How do you cover a patch of exposed leucines when it is bordered by charged and polar side chains? That was the problem posed by this largely helical site on the mRNA interferase RelE/StbE from Bacillales, and the partner was an 80-residue minibinder. Every structure and outcome here is a prediction, with no experimental measurement behind it.

Here is the target: MKTLEDLQKIIIEKYGVELKFTEEVKKDLKAVNKGKRQSILLEILRRAKNGPLFKPDGVAESLHGSLTGFAKIKSKSLNVRIIYRPVNDVPIRMEIIAIGPRDKRKAYKLAMERLDRFFAEMDD

And here is the starting binder: DHAARVARALDFTPRQARLLELISRAARARFRRLARGSGLSRRERREAEEEYVAEFAFVGAVLIIVDLDEGEEFLRELRR

In silico complex, binder last:
Amino acid sequence: MKTLEDLQKIIIEKYGVELKFTEEVKKDLKAVNKGKRQSILLEILRRAKNGPLFKPDGVAESLHGSLTGFAKIKSKSLNVRIIYRPVNDVPIRMEIIAIGPRDKRKAYKLAMERLDRFFAEMDD
Amino acid sequence: DHAARVARALDFTPRQARLLELISRAARARFRRLARGSGLSRRERREAEEEYVAEFAFVGAVLIIVDLDEGEEFLRELRR
């Protein structure tokens, strides 16, 4: 947990990005081995560096349907998709909703199942 | 290999990947020096070594992503 807080501090200090996790995403991270968890966190850092907002302000593209306004980070070698909402505020926020298998049906289904809880945690 | 796995996952350039490899090697060498009189069994030493290297590789990868020069400085400090 200290490693995650240290990463959050680096990301906000270097890039002006507040990285936020739901309780469910914290469980997603604990469910994978330490090496995979570290690599997932590095992918998130890279997105924060490259610009987490939607194009042209960042590099992200919006998903569709009920996940409109959400973005994805996908990793072939980790076999994961990371789903987050970019919020163009001060600081910019990266609000993670799901870390799931690279299979997009499973990752998107997971995010969709979490929407109500996600908005309750992030907007309250 | 963890360092190689990280480098592939993050699409590191060859320079970034090489630097992470060197950091991992330096961390391993440092651990082996520190652990020489530790009293650990061979199995315990191997497990502690891999954990030590993985932590330094993670810190190294963070620095490399932020600024390659910081990654290079970390390598120099590790070799000191």

Let us get our bearings. The binder's third helix laid Phe58, Ala61, Val62 and Ile65 across the target's Leu42 and Leu45. Binder Glu55 and Glu70 formed salt bridges with target Lys34 and Lys14, while the first helix contributed His2, Ala9 and Leu10. Each candidate was made from, and compared with, the best design so far, which we will call the baseline.

## Candidate 1: Arg8Ala, Glu55Asp, Ala61Arg

Together, Arg8Ala, Glu55Asp and Ala61Arg were predicted to be deleterious. No reliable binding arrangement emerged, so we can reason only from the old contacts. Binder Arg8 had grazed target Ser77, Glu55 had paired with Lys34, and Ala61 had rested on Leu42. A long, charged arginine may fit poorly against that leucine, but its effect was not isolated.

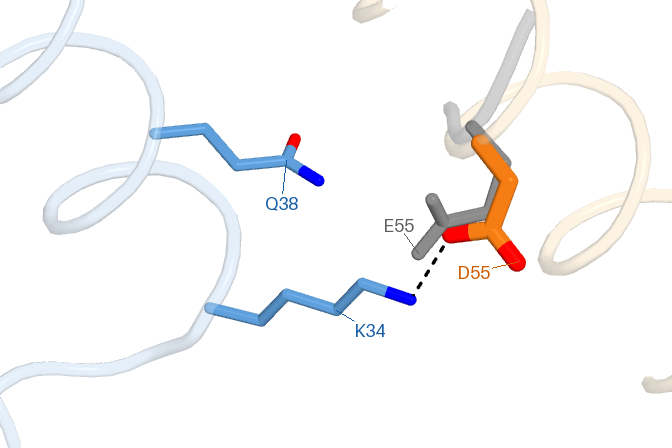
Glu55Asp, with the old side chain in gray, the new one in orange, and target Lys34 and Gln38 in blue. The close-ups each come from a single predicted structure, whose polar contacts are dashed; some don't hold up in repeat predictions, and the text doesn't count them.

## Candidate 2: Val62Trp

The predicted effect of Val62Trp was negative. From the third helix, valine had touched target Leu45; tryptophan also reached Asp6, Leu7 and Ile10. Meanwhile, target Gln38 exchanged its hydrogen bond to binder His2 for one to Glu55. Perhaps the bulky ring bought its wider reach by shifting the binder.

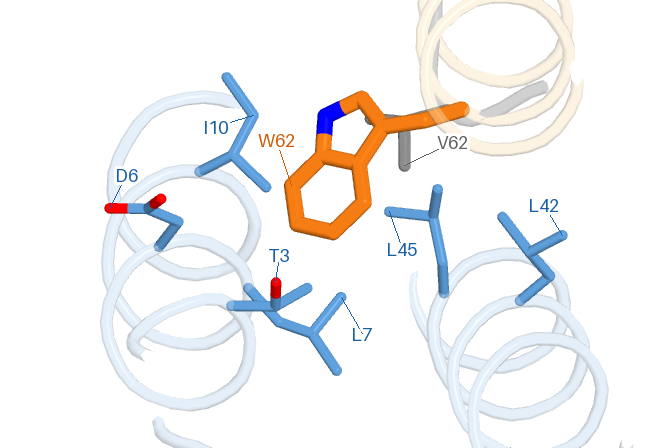
Val62Trp among target Thr3, Asp6, Leu7, Ile10, Leu42 and Leu45.

## Candidate 3: Val66Gly

Val66Gly was predicted to be neutral, and the baseline stayed. Valine had leaned on target Lys14, whereas glycine only brushed Tyr15 and Lys49. Elsewhere, binder Leu10, Val62 and Ile65 gained contacts with target Ser39, Ile10 and Arg46, respectively, which may have offset the loss.

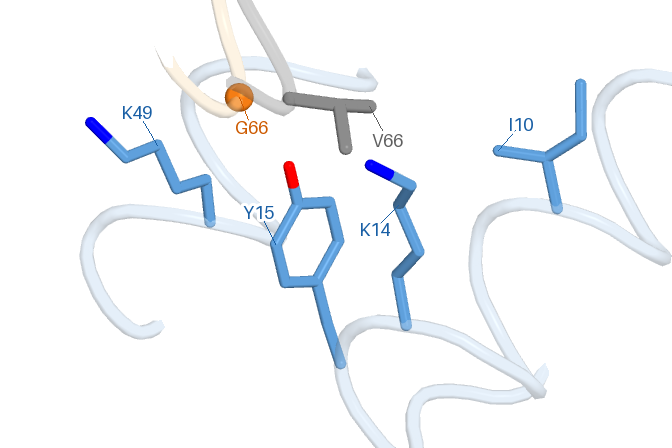
Val66Gly near target Ile10, Lys14, Tyr15 and Lys49.

## Candidate 4: Leu10Ile

For Leu10Ile, in the first helix, the predicted effect was negligible, and it was not kept. Both isomers lay against target Leu42 and Glu43 and made a backbone hydrogen bond with Arg46. Apparently it mattered little where this hydrophobic side chain branched.

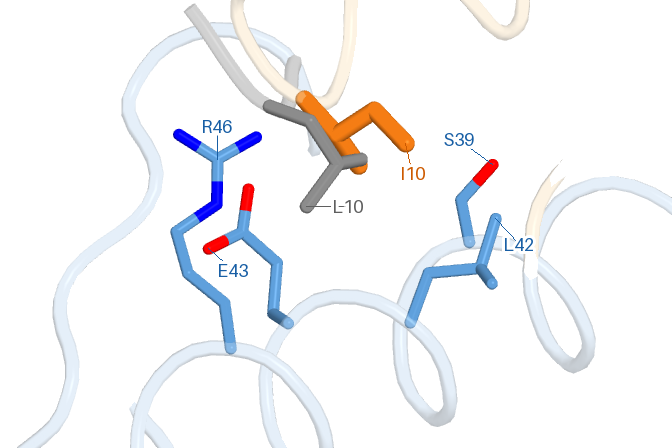
Leu10Ile beside target Ser39, Leu42, Glu43 and Arg46.

## Candidate 5: Phe58Trp, Glu70Arg

Combining Phe58Trp with Glu70Arg had a strongly negative predicted effect, leaving the binder's placement uncertain. Its Phe58 had nestled among target Thr3, Gln38 and Leu42, and its fourth-helix Glu70 had paired with Lys14. The larger ring might have been crowded, the arginine might have repelled the lysine, or both.

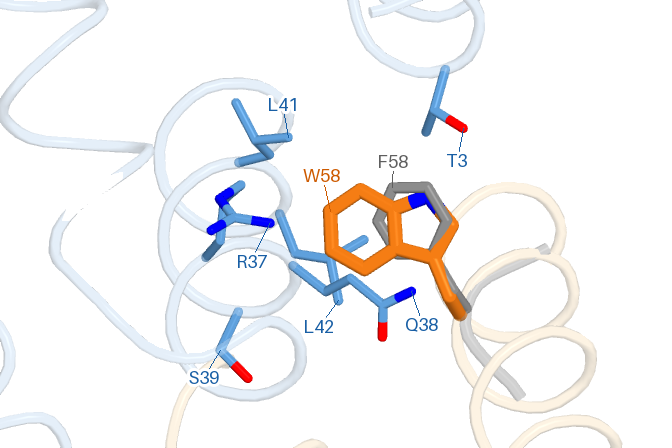
Phe58Trp laid onto the earlier design's pose, near target Thr3, Gln38, Leu41 and Leu42.

## Candidate 6: Ala54Asn, Phe58Glu, Val66Ile

Ala54Asn, Phe58Glu and Val66Ile, all in the third helix, were predicted to be highly deleterious. No dependable complex resulted. Previously, Ala54 had skimmed target Gln38 and Val66 had met Lys14. Putting a carboxylate where the phenyl ring had covered target Leu42 is a plausible culprit, since burying charge is costly, though the other mutations may have contributed.

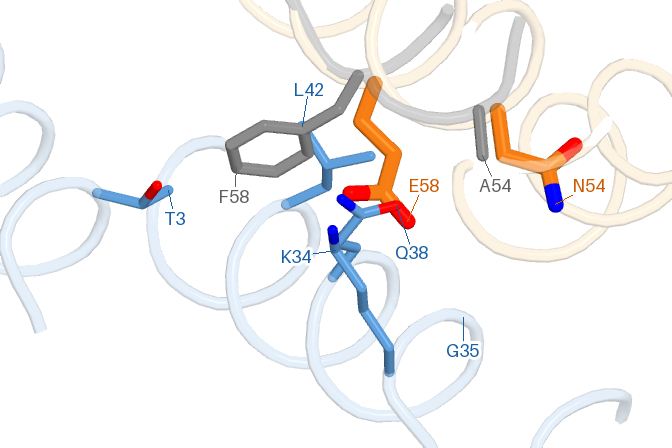
Phe58Glu and Ala54Asn laid onto the earlier design's pose, near target Thr3, Lys34, Gln38 and Leu42.

## Candidate 7: Asp11Gly

Asp11Gly was predicted to be beneficial and became part of the baseline. This binder loop position only grazed target Arg46, before and after, so the contacts do not explain the gain. Glycine's backbone freedom may have eased the turn out of the first helix, but that is conjecture.

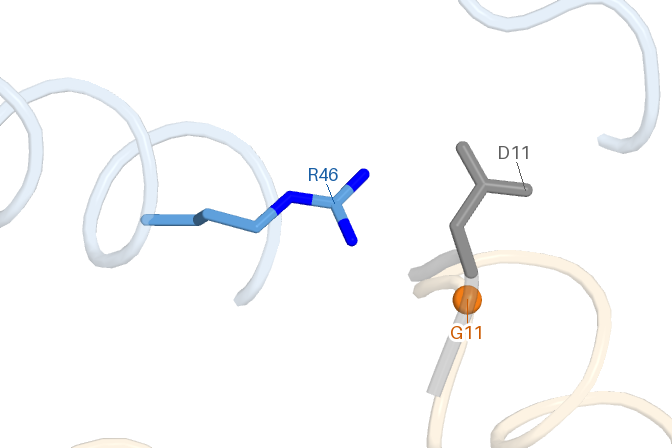
Asp11Gly next to target Arg46.

## Candidate 8: Gly11Lys, Ala61Met

With Gly11Lys and Ala61Met, the predicted effect was sharply negative, and the binder could not be placed with confidence. Lysine would bring positive charge near target Arg46, while methionine would need more room than alanine against target Leu42. Either could account for the result.

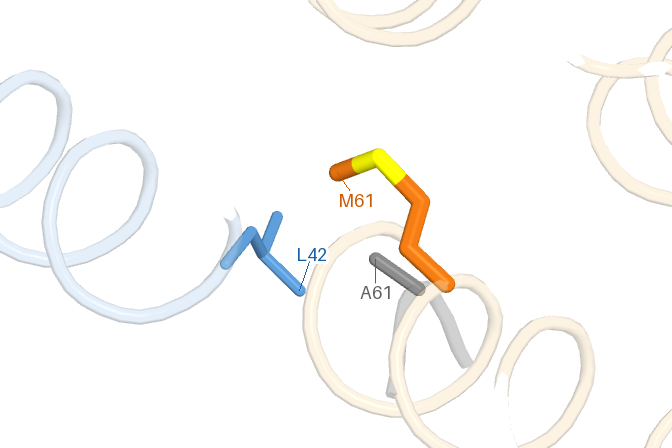
Ala61Met beside target Leu42.

## Candidate 9: Ala54Ser, Ile65Val, Glu70Lys

The set Ala54Ser, Ile65Val and Glu70Lys had a negative predicted effect. Position 54 remained peripheral, now brushing target Lys34 as well as Gln38. Valine kept target Leu45 and the backbone hydrogen bond with Lys49, but no longer reached Leu42. Reversing the charge at 70 removed the salt bridge to target Lys14. Both losses may have mattered.

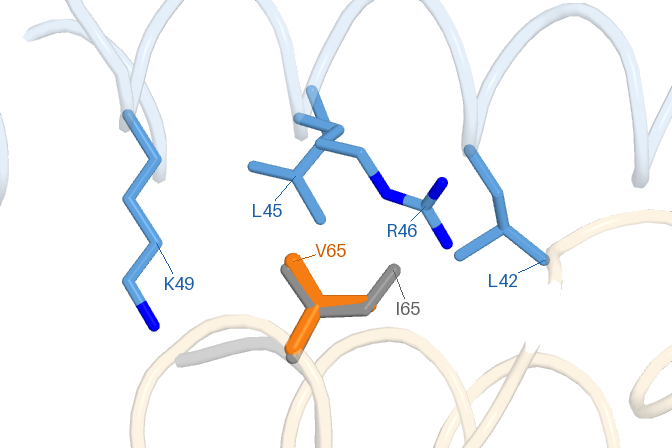
Ile65Val among target Leu42, Leu45, Arg46 and Lys49.

## Candidate 10: Glu51Ile, Glu55His, Ala61Asn

Glu51Ile, Glu55His and Ala61Asn were predicted to be severely deleterious, with no trustworthy binding geometry. Notice that both binder glutamates had formed salt bridges with target Lys34. This candidate removed those acidic partners while also setting a polar amide where alanine had met target Leu42, so we cannot separate the causes.

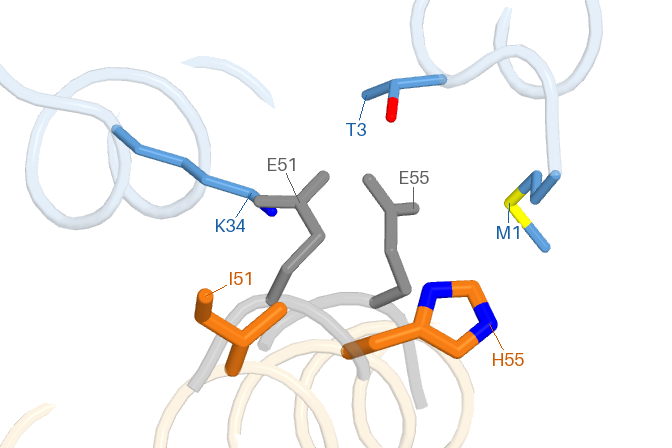
Glu55His and Glu51Ile with target Met1, Thr3 and Lys34.

## Candidate 11: Ala54Gln, Phe58His, Val66Ile

For Ala54Gln, Phe58His and Val66Ile, the predicted effect was large and negative. The modelled complex was unreliable. In the baseline, Phe58 touched target Thr3, Gln38, Leu41 and Leu42, while Ala54 grazed Gln38 and Val66 met Lys14. Histidine is aromatic, but smaller and more polar, and may cover those leucines poorly. Once again, position 58 did not change alone.

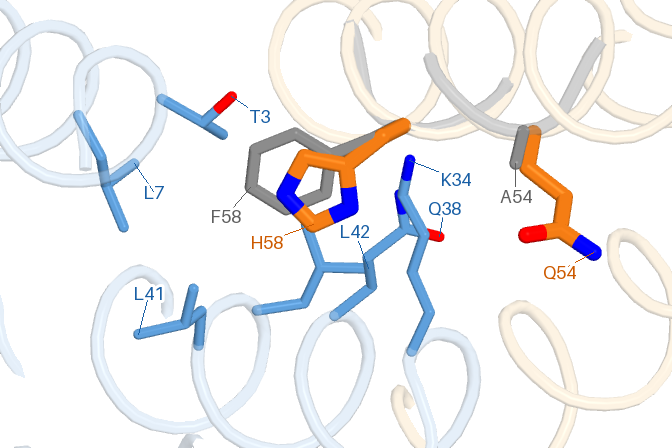
Phe58His and Ala54Gln laid onto the earlier design's pose, near target Thr3, Lys34, Gln38, Leu41 and Leu42.

## Candidate 12: Ala9Ser

On its own, Ala9Ser was predicted to be deleterious. This first-helix alanine had rested against target Leu78; serine traded that contact for hydrogen bonds with target Glu43 and Ser77. Why might that be a poor trade? A hydroxyl already bonds well with water, so new hydrogen bonds need not repay a lost nonpolar contact.

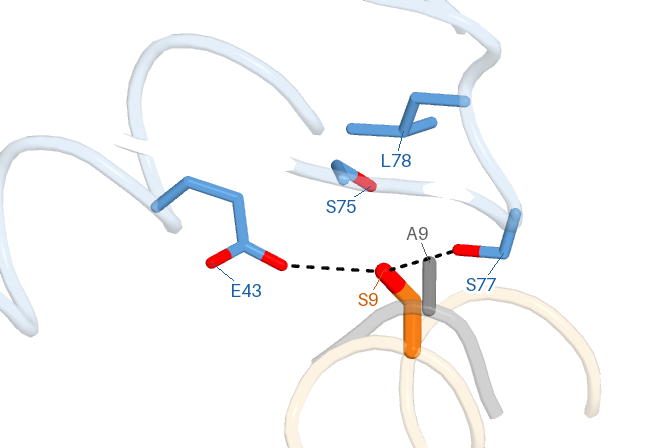
Ala9Ser near target Glu43, Ser75, Ser77 and Leu78.

## Candidate 13: Glu49Arg, Asp67Glu

Glu49Arg and Asp67Glu had a positive predicted effect, and both were carried forward. Binder position 49 lay in the third helix and position 67 in the following loop. Neither engaged the target consistently, before or after, so the contacts offer no explanation and neither mutation can claim the credit.

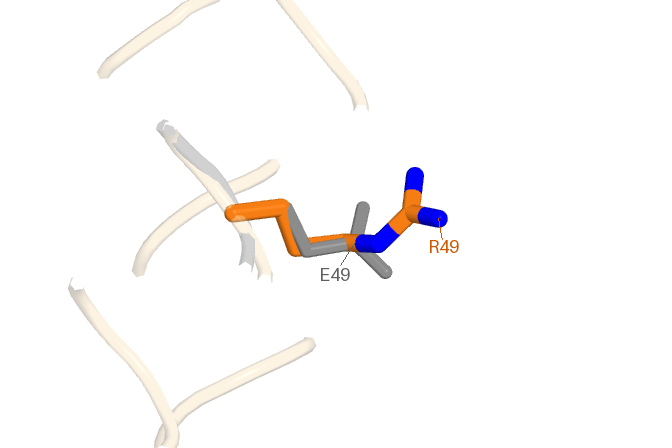
Glu49Arg, with no target residue close enough to be drawn.

## Candidate 14: Val6Tyr, Ala9Ile, Glu55Asp

The combination of Val6Tyr, Ala9Ile and Glu55Asp was predicted to be strongly deleterious. Valine had only skimmed target Ser39 and Leu42; tyrosine pressed against Gln38 and Leu42 and hydrogen-bonded with Gln38. Isoleucine retained the contact with target Leu78, and aspartate the salt bridge with Lys34. However, binder His2 lost its hydrogen bond to target Gln38, and Leu10 its contact with Glu43. Added bulk may have displaced the first helix.

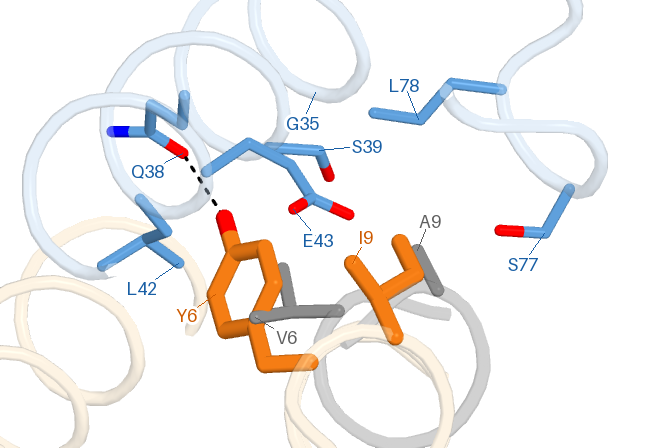
Ala9Ile and Val6Tyr near target Gln38, Ser39, Leu42, Glu43, Ser77 and Leu78.

## Candidate 15: Ala9Ser

Ala9Ser, now made on the updated baseline, again had a negative predicted effect. Here alanine had both touched target Leu78 and made a backbone hydrogen bond with Ser77. Serine bonded with Ser77 but lost Leu78, and binder His2 lost its bond to target Gln38. The repeat suggests that this position preferred a plain methyl group to a hydroxylated one.

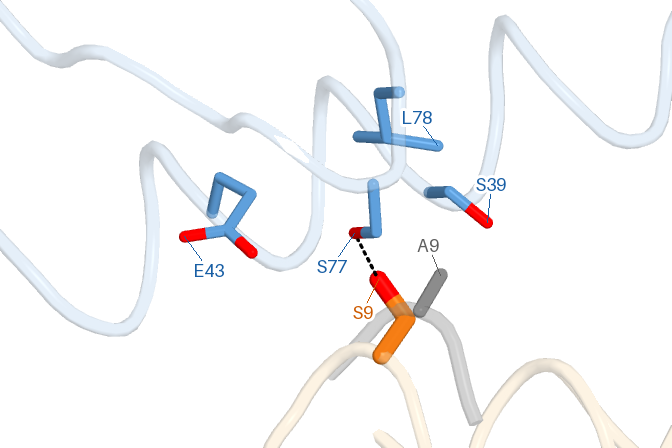
Ala9Ser with target Ser39, Glu43, Ser77 and Leu78.

## Candidate 16: Gln16Glu, Ser38Arg, Ala57Phe

Gln16Glu, Ser38Arg and Ala57Phe were jointly predicted to be beneficial and entered the baseline. They sat in the binder's second helix, a loop and the third helix, with no lasting target contact before or after. Binder Ile65 gained target Arg46, yet His2 lost its bond to Gln38, and Leu10 no longer lay against Leu42 and Glu43. Those shifts do not readily explain the improvement.

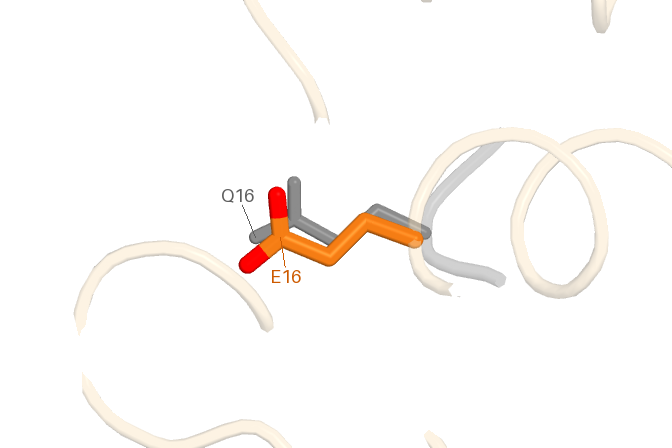
Gln16Glu, with no target residue near enough to appear.

## Candidate 17: Val59Lys

Val59Lys was predicted to be neutral and was not adopted. Although next to Phe58 in the binder's third helix, neither residue held a stable contact with the target. Presumably the lysine's charge could remain in water.

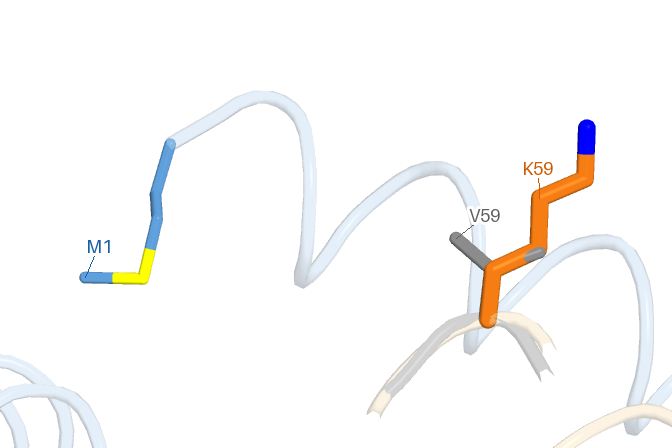
Val59Lys with target Met1.

## What the target wanted

The best design overall was candidate 16: DHAARVARALGFTPREARLLELISRAARARFRRLARGRGLSRRERREAREEYVAEFFFVGAVLIIVELDEGEEFLRELRR

It carried Asp11Gly, Gln16Glu, Ser38Arg, Glu49Arg, Ala57Phe and Asp67Glu. Relative to the start, their predicted effect was strongly positive, and the interface was modelled with confidence. Yet none of these residues made a firm target contact.

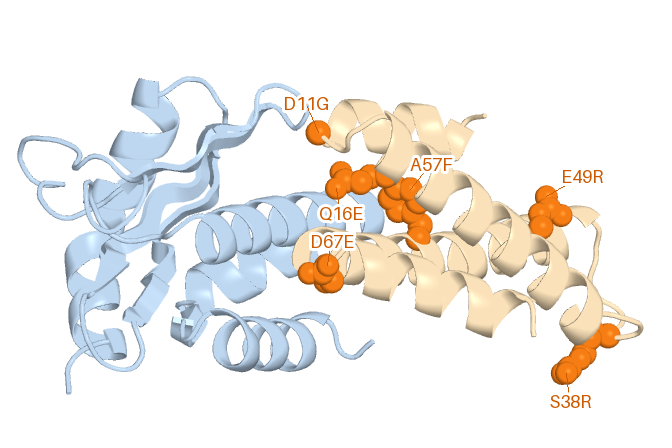
The final complex, with the target in pale blue, the binder in pale orange, and side chains that differ from the start as orange spheres.

So what should we take home? The predictions favored a hydrophobic face on the third helix: Phe58 against target Thr3, Gln38, Leu41 and Leu42, a small Ala61 against Leu42, Val62 against Leu45, and Ile65 spanning Leu42, Leu45 and Arg46. They favored acidic partners around that face, with binder Glu51 and Glu55 meeting target Lys34, and Glu70 meeting Lys14. Backbone hydrogen bonds joined binder Ala9, Leu10 and Ile65 to target Ser77, Arg46 and Lys49, respectively.

The binder tolerated isoleucine at 10, lysine at 59 and glycine at 66. The clearest things to avoid were serine at 9 and tryptophan at 62. Replacing Phe58, enlarging Ala61, shortening Ile65, adding bulk to the first helix and removing the acidic partners were also disfavored, though only tested in combinations. Overall, the predictions favored preserving the nonpolar center and its salt bridges, and seeking gains in the surrounding scaffold.